The target is a DUF433 domain-containing protein from a Chloroflexota bacterium, possibly just one domain of it: MPSGNQRPEFLTEHPHIIRLQGVHGGRPIVRGTGVSVQTIVALFKQNVSPEQIVEDYDGDLTFAQVYDALSYYYDHPGEIDQYLEENRAALEQGWQPPVSS

The starting binder is an antibody Fv: VH: QVQLKESGPGLVAPSQSLSITCTVSGFSQLPKKKNWVRQPPGKGLEWLGMISSSGETYYNSALKSRLSISKDNSKSQVFLKMNSLHTDDTARYYCARVSLESNAYWGQGTTLTVSS VL: DIQMTQSPASLSASVGETVTITCRASGNLSYRLAWYQQKQGKSPQLLVYYIPIPSDGVPSRFSGSGSGTQYSLKINSLQPEDFGSYYCQHYYNKLLTFGGGTKLEIK

Structure prediction before any mutation:
């Protein structure tokens, strides 16, 4: 009998960043948390500091995880910016004001 | 899948104490922070308190003197204790992981009635 | 402690209308505000967090906006499944506060 029913993890070159099949469409997430890299990047672009992100997540994210997500972003900016644009485009059907960068 | 299930006494007399257990099942997020929230019948949500991943506790200041939150990670359980119950404490009590992303998880809640 | 005032407390609207629910705080929230929907008899469901970041699976007709001390949830083109209660929620220094709630009823 198969021992597990765990979703397959797909590792990246960043030790805290993985992909899980069926989670956020297979987009990069922080391992063990379900928090997507694109969410951390979106907060950072809204001037929420890494320190404030760690504080707001109160033990659900470490500094190492937050900085690894940002490091992943700077290694893969086209990928993450595309995901952010896809989310923005999906929201255009409902009105919202432009997000300042 | 993370599931949260509250269990408690259902009916308690005024001035006595409440003890509710939240049993957590699911993936490796069992030791993560947990919140307690209540909702009196026909009324809004009221946050009661939280226990952090490290075991630190934080409480609603209006209720802090009557509340105690603890956990036992080995049993995957979080506990809410409330002393000196009043009829105003009649509510549905929820255990929740209140995430800043799509990982927010709430139990179905358990009803407490405080009545003589 | 930051005080949260949610308005209106009750709102009647027809299917197809657009409505706006507002949450005002006694201090700057720095975008750390979330919106929840609660249908009768159900647990709350997260709609929007860190305005304007939507939760997964939330229809595009829901949008969050605001800054500083005032934040809004807008629901475009109301559907029958949108009637229920709505709550804003803020956290500050590990403390959480819910707004008083808005009951959205069919006219």
């Amino acid at each position: 009998m198969p021992s597990g029913n765990q979703r397959p993890e797909f590792l990246t070159e960043h030790p805290h960043i993985i992909r899980l099949q069926g989670v956020h469409g297979g987009r990069p997430i922080v391992r063990g948390t379900g928090v997507s890299v694109q969410t951390i990047v979106a907060l950072f672009k809204q001037n929420v500091s890494p320190e404030q992100i760690v504080e707001d997540y109160d033990g659900d994210l470490t500094f190492a995880q937050v900085y690894d997500a940002l490091s992943y972003y700077y290694d893969h900016p086209g990928e993450i910016d595309q995901y952010l644009e896809e989310n923005r485009a999906a929201l255009e059907q409902g009105w919202q004001p432009p997000v300042s960068s | 899948q993370v599931q949260l299930k509250e269990s408690g006494p259902g009916l308690v007399a005024p001035s006595q104490s409440l003890s509710i257990t939240c049993t957590v099942s699911g993936f490796s997020q069992l030791p993560k922070k947990k919140n307690w929230v209540r909702q009196p019948p026909g009324k809004g949500l009221e946050w009661l308190g939280m226990i952090s991943s490290s075991g630190e506790t934080y409480y609603n200041s209006a209720l802090k003197s009557r509340l105690s939150i603890s956990k036992d990670n080995s049993k995957s359980q979080v506990f809410l204790k409330m002393n000196s119950l009043h009829t105003d404490d009649t509510a549905r009590y929820y255990c929740a992981r209140v995430s800043l992303e799509s990982n927010a998880y709430w139990g179905q809640g358990t009803t407490l009635t405080v009545s003589s | 402690d930051i005080q949260m005032t949610q308005s209106p407390a009750s709102l009647s609207a027809s299917v197809g209308e657009t409505v706006t629910i507002t949450c005002r705080a006694s201090g700057n929230l720095s975008y750390r505000l979330a919106w929840y929907q609660q249908k009768q008899g159900k647990s709350p469901q997260l709609l929007v967090y860190y305005i304007p970041i939507p939760s997964d699976g939330v229809p595009s007709r829901f949008s969050g906006s605001g800054s500083g001390t005032q934040y809004s949830l807008k629901i475009n083109s109301l559907q029958p499944e949108d009637f229920g209660s709505y709550y804003c929620q803020h956290y500050y220094n590990k403390l959480l506060t819910f707004g008083g709630g808005t009951k959205l009823e069919i006219k």

Every structure and outcome here is computed, not measured. Heavy and light chain residues carry the prefixes H: and L:, target residues carry none, and numbering is sequential along each chain.

The starting design sits mainly on an acidic stretch from E55 to D60. Salt bridges join L:K94 to E55, L:R32 to D56 and H:R97 to D60, while H:K33 lies against D58. H:L100, L:Y50 and L:Y91 gather around D56, and H:E101 hydrogen bonds to S36 and T39.

## Trial 1

Given H:S28F+H:S102E, the model expects improved binding. Neither serine had a steady contact. H:F28, in CDR-H1, now rests on the G32–G34 loop, whose glycines leave room for a ring. H:E102, in CDR-H3, hydrogen bonds to H24, S36 and T39, donors well suited to a carboxylate. The pose shifts, and H:K33 gains a salt bridge to D58. Either mutation could contribute, and both enter the current lead.

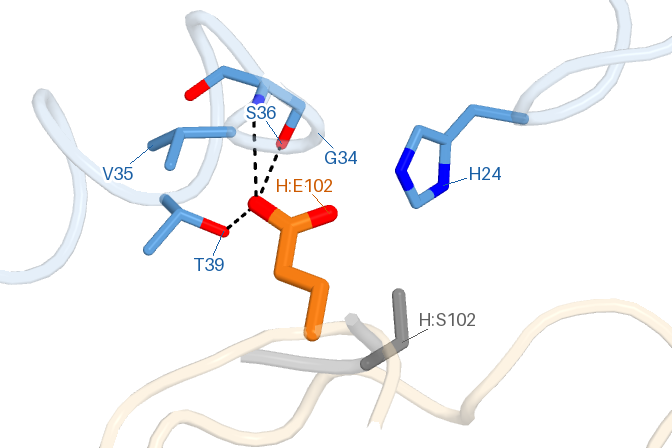
H:S102E near H24, S36 and T39, with the old side chain gray, the new one orange and target residues blue. Only one of the repeated predictions is pictured each time, with dashes for its possible hydrogen bonds; some don't hold up in repeat predictions, and the text doesn't count them.

## Trial 2

Following H:L100F, the complex is predicted to be about equally stable. The leucine touched D56 and made a backbone hydrogen bond to Y57. The ring lies against both without that bond, apparently an even trade. The current lead stays.

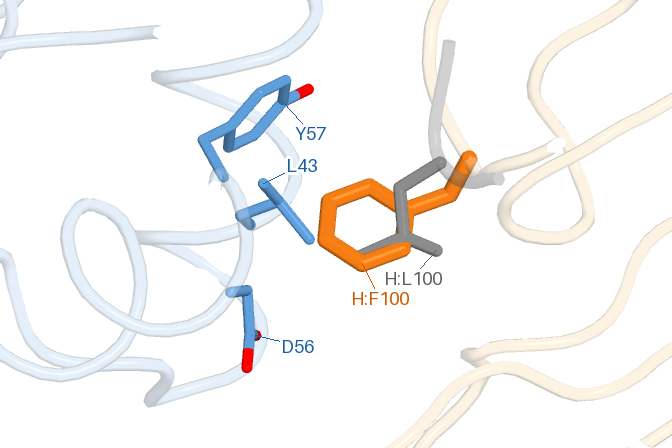
H:L100F with L43, D56 and Y57.

## Trial 3

For H:F28V+H:K33G+L:I53H, predicted affinity goes down. H:V28 has no steady contact with the glycine loop, and H:G33 trades the D58 salt bridge for a backbone hydrogen bond. In CDR-L2, L:H53 leaves T39 and only grazes Q38 and N87. The pose shifts, and the cost cannot be assigned to any one mutation.

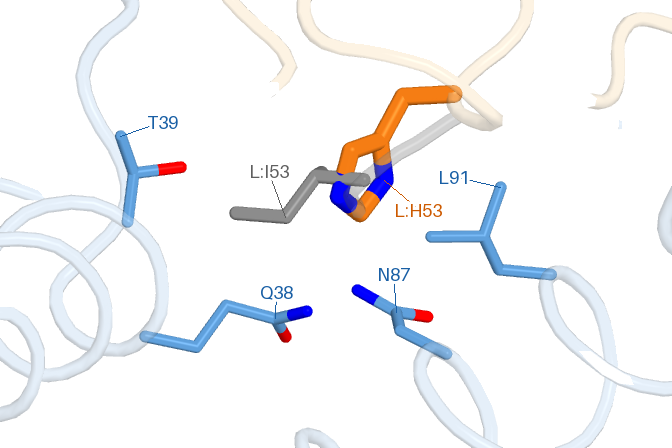
L:I53H with Q38, T39, N87 and L91.

## Trial 4

L:K94I leaves the binder's predicted hold looser than the current lead's. This CDR-L3 lysine formed salt bridges with E55 and D58, which isoleucine cannot do. The model now finds no reliable placement, suggesting that the charge helps position this lead.

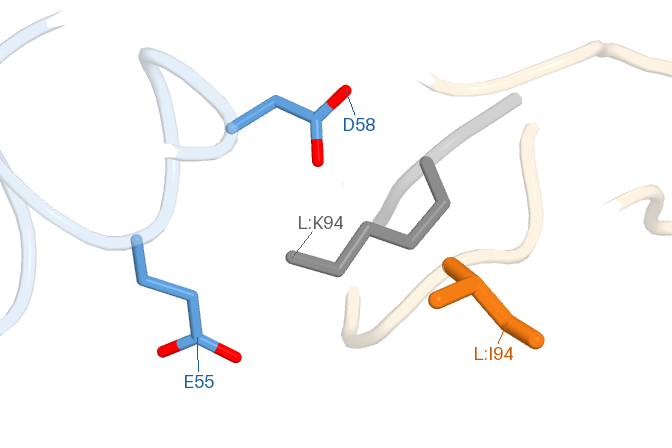
L:K94I with E55 and D58.

## Trial 5

As a variant of the current lead, H:F28A is a weaker predicted binder. The contact with G32–G34 disappears, the pose shifts, and H:K32 and H:S53 lose hydrogen bonds to D60. This single mutation isolates the ring's value, which probably includes steadying contacts elsewhere.

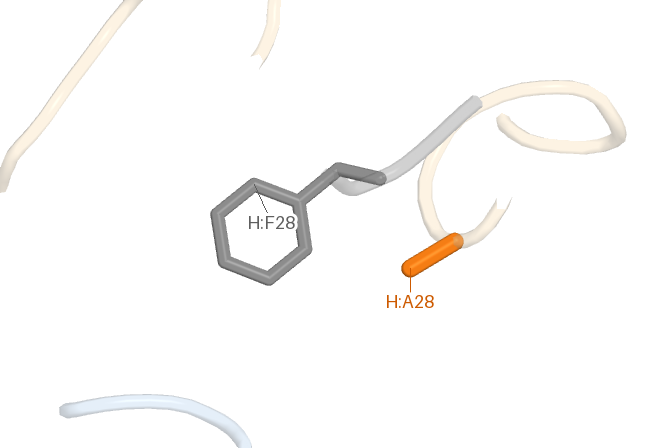
H:F28A, with the old binder laid onto the new pose and no target residue close enough to draw.

## Trial 6

Given H:F28Q+H:L100K+H:N103T, expected binding is diminished. The mutations remove the ring on the glycine loop, put a charge where leucine met D56, and replace an asparagine that brushed H24 and G34. The pose is too uncertain to read new contacts. Losing H:F28 is a plausible cause, though not isolated here.

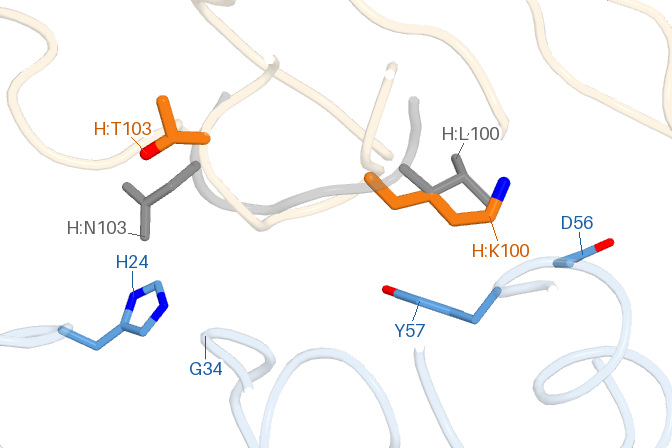
H:L100K and H:N103T with H24, G34, D56 and Y57.

## Trial 7

Following H:K33R+L:K94Y, the modelled complex is less stable. Both lysines formed salt bridges with D58, and L:K94 also with E55. Arginine keeps its charge, but tyrosine has none. No dependable pose emerges, as with L:K94I, so the light chain mutation is the likelier cause.

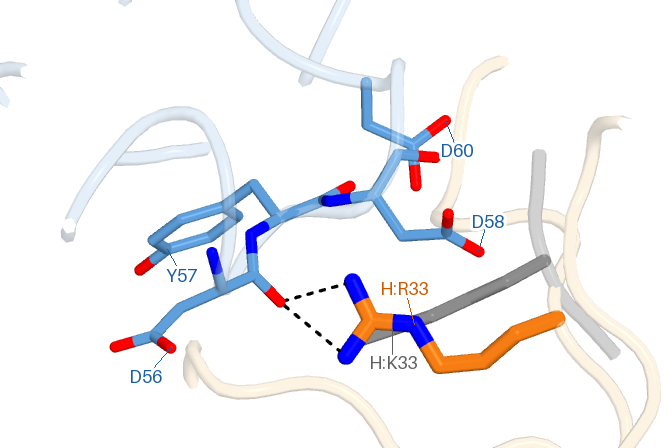
H:K33R with D56, Y57, D58 and D60.

## Trial 8

For L:Y49I, predicted affinity is roughly flat. This framework tyrosine hydrogen bonded to T39, which isoleucine merely skims. H:F28 loses part of its contact, while H:K33 and L:K94 gain packing on the acidic stretch. The hydrogen bond seems dispensable in this setting, and the current lead is unchanged.

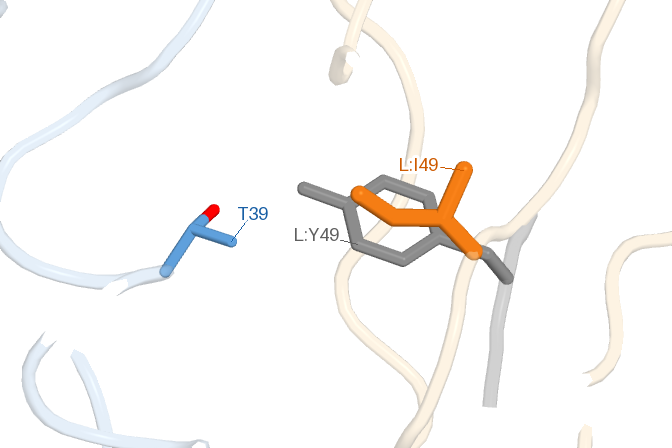
L:Y49I with T39.

## Trial 9

L:I53L+L:K94Y loosens the predicted grip. The first mutation only reshapes a hydrophobic side chain on T39, while the second again removes the charge facing E55 and D58. The model cannot settle on a pose, which fits the earlier losses of L:K94 and says little about the leucine.

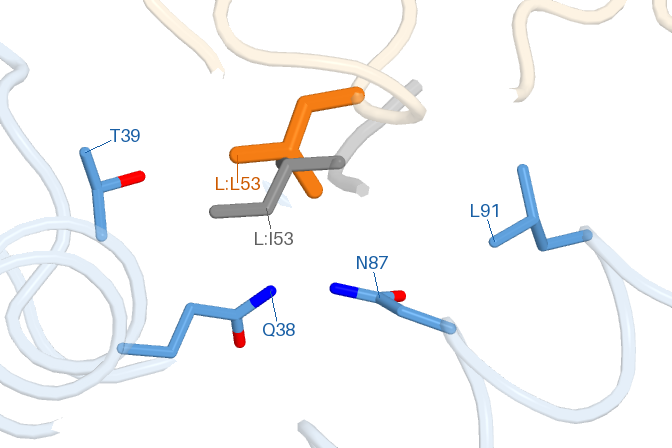
L:I53L with Q38, T39, N87 and L91.

## Trial 10

The H:P31F+L:K94L variant is a weaker predicted binder than the current lead. H:P31 had no steady contact, and leucine cannot replace the lysine's salt bridges. The placement is again unreliable. The shared loss of L:K94 is the simplest explanation, although H:F31 may add to it.

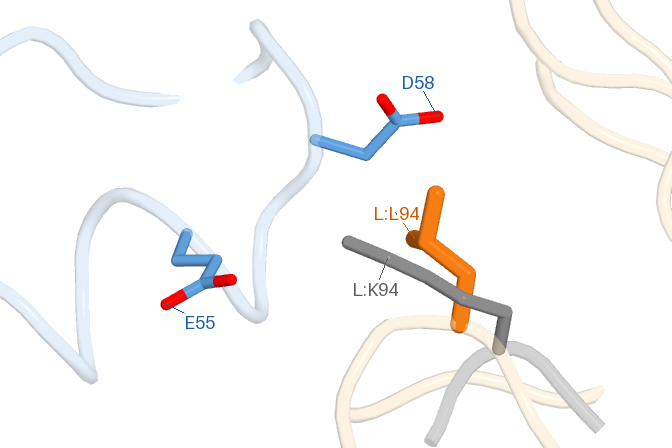
L:K94L with E55 and D58.

## Trial 11

Given H:P31S+L:P52A+L:I53L, the model expects better binding. The new side chains touch only lightly: H:S31 on D60, L:A52 on L91 like the proline before it, and L:L53 on A42 and T39, where isoleucine had packed. These contacts hardly explain the gain. Nearby, L:Y50 gains packing on T39 and a hydrogen bond to Y57, so removing prolines may let the loops settle better. All three mutations join the current lead.

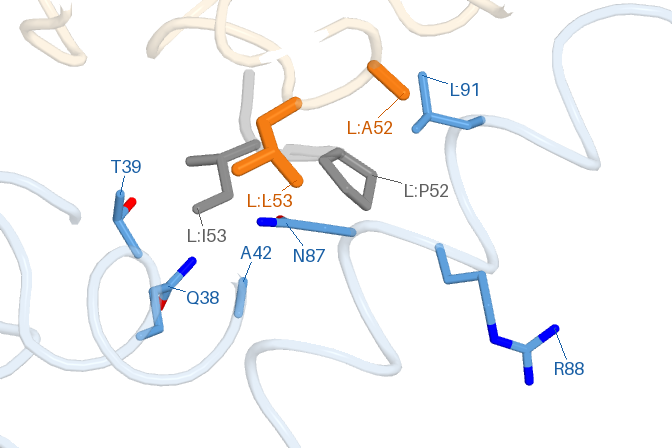
L:I53L and L:P52A with T39, A42, N87 and L91.

## Trial 12

Following H:E102H, the complex is computed to be less stable. The glutamate's hydrogen bonds to H24, S36 and T39 vanish, and histidine only brushes T33. The pose shifts, and H:K33 loses its D58 salt bridge. A carboxylate can accept several hydrogen bonds at once, which an imidazole probably cannot match here.

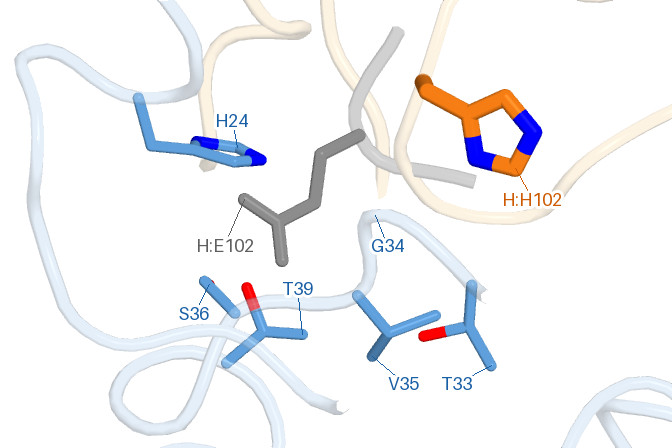
H:E102H with H24, T33, S36 and T39.

## Trial 13

For L:Y31F+L:L53V+L:Y91F, predicted affinity falls. L:Y31, in CDR-L1, lay against L43, V48 and D56 and hydrogen bonded to D56, whereas phenylalanine just grazes Q46. L:F91 stays on D56 but loses the hydrogen bond to D58, and L:V53 has no steady contact. The pose shifts. The missing hydroxyls are a likely cause, but neither is tested alone.

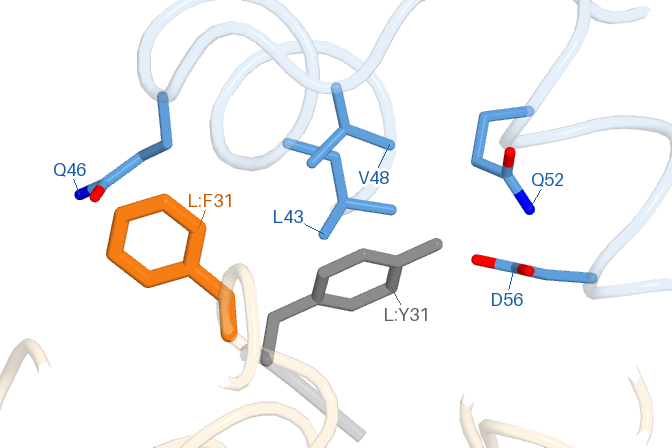
L:Y31F with L43, Q46, V48 and D56.

## Trial 14

H:K33R+H:L100F makes the predicted hold tighter. H:R33 keeps the hydrogen bond to the D56 backbone and the packing on D58, but loses the salt bridge and the D60 contacts. H:F100 stays on D56 and leaves Y57. Any gain seems indirect: in a shifted pose, H:R97 pairs with D60, H:S53 hydrogen bonds to D58, and H:E101 meets Y57. H:L100F was neutral on an earlier lead, but that does not isolate the arginine here. Both are carried forward.

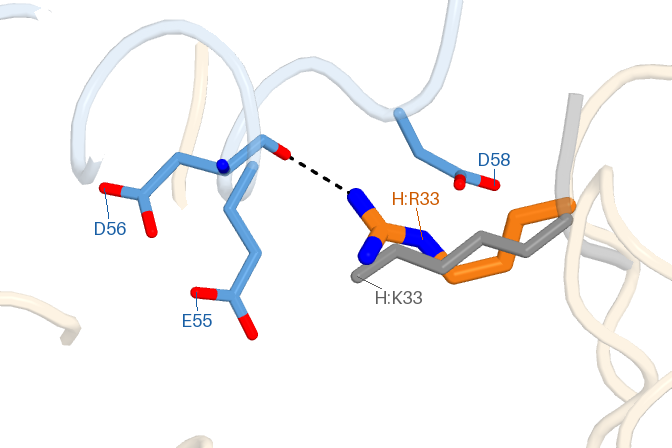
H:K33R with E55, D56 and D58, the old binder laid onto the new pose.

## Trial 15

As a variant of the current lead, H:K32G is a stronger predicted binder. The lysine lay against D60 without a salt bridge, and glycine hydrogen bonds to it through the backbone. The pose shifts: H:S53 bonds to D60, H:N103 bonds to H24, and L:Y31 reaches P98. The H:R97 salt bridge goes, but so does a repulsive approach of H:E101 to D60. Removing the side chain seems to allow a better fit, and this becomes the current lead.

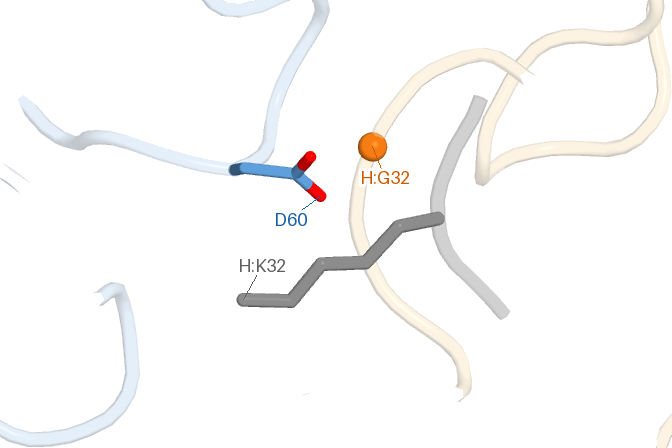
H:K32G with D60, the old binder laid onto the new pose.

## Trial 16

Given L:Y31F+L:Y49L+L:D56T, expected binding is greatly diminished. L:F31 retains V48 and Q52 but loses L43, W95, P98 and the hydrogen bond to D56. L:L49 leaves T39, and L:T56 loses the aspartate's hydrogen bond to H24. The pose shifts, and CDR-H3 loses bonds to H24, G34 and S36. Since L:Y49I was tolerated earlier, the other two mutations are more suspect, though the lead has changed since.

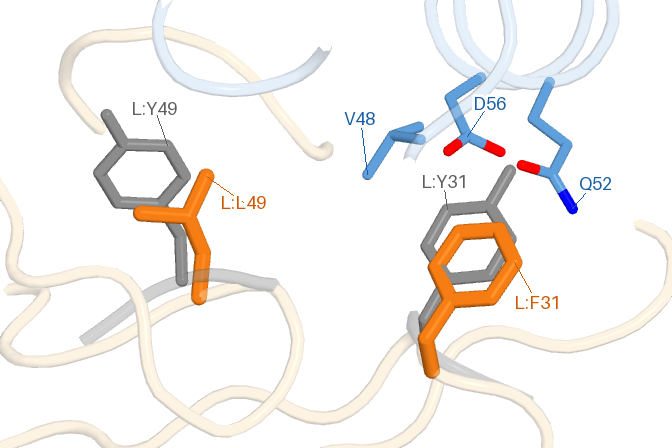
L:Y31F and L:Y49L with V48, Q52 and D56, the old binder laid onto the new pose.

## What this target wants

The best design comes from trial 15, with a confidently modelled interface and far better predicted binding than the start. It carries H:S28F+H:P31S+H:K32G+H:K33R+H:L100F+H:S102E+L:P52A+L:I53L.

Its sequence is: VH: QVQLKESGPGLVAPSQSLSITCTVSGFFQLSGRKNWVRQPPGKGLEWLGMISSSGETYYNSALKSRLSISKDNSKSQVFLKMNSLHTDDTARYYCARVSFEENAYWGQGTTLTVSS VL: DIQMTQSPASLSASVGETVTITCRASGNLSYRLAWYQQKQGKSPQLLVYYIALPSDGVPSRFSGSGSGTQYSLKINSLQPEDFGSYYCQHYYNKLLTFGGGTKLEIK

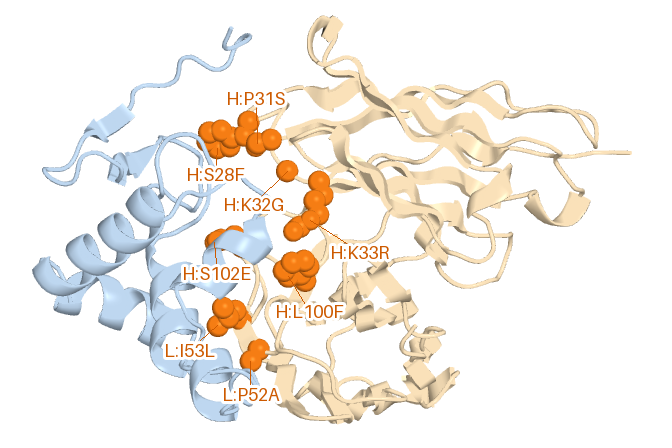
The whole final complex, with the target pale blue, the binder pale orange and side chains that differ from the start as orange spheres.

The predictions favor an aromatic ring at H:28 against G32–G34, a carboxylate at H:102 among H24, S36 and T39, and glycine at H:32 beside D60. Single mutations support each of these.

Along the acidic stretch they favor hydrogen bond donors and well-placed positive charges, including H:R33, L:R32, L:Y31 and L:Y50. L:Y31 also packs against L43, V48 and W95, though its importance is inferred only from combined mutations. H:100 tolerates leucine or phenylalanine, and L:49 tolerated isoleucine on an earlier lead.

The predictions disfavor shrinking H:F28, putting histidine at H:102, and stripping hydroxyls from the light chain tyrosines facing D56 and D58. They also argue against an uncharged residue at L:94: every such variant did worse on the lead where it was tried, although the lysine is not among the final contacts.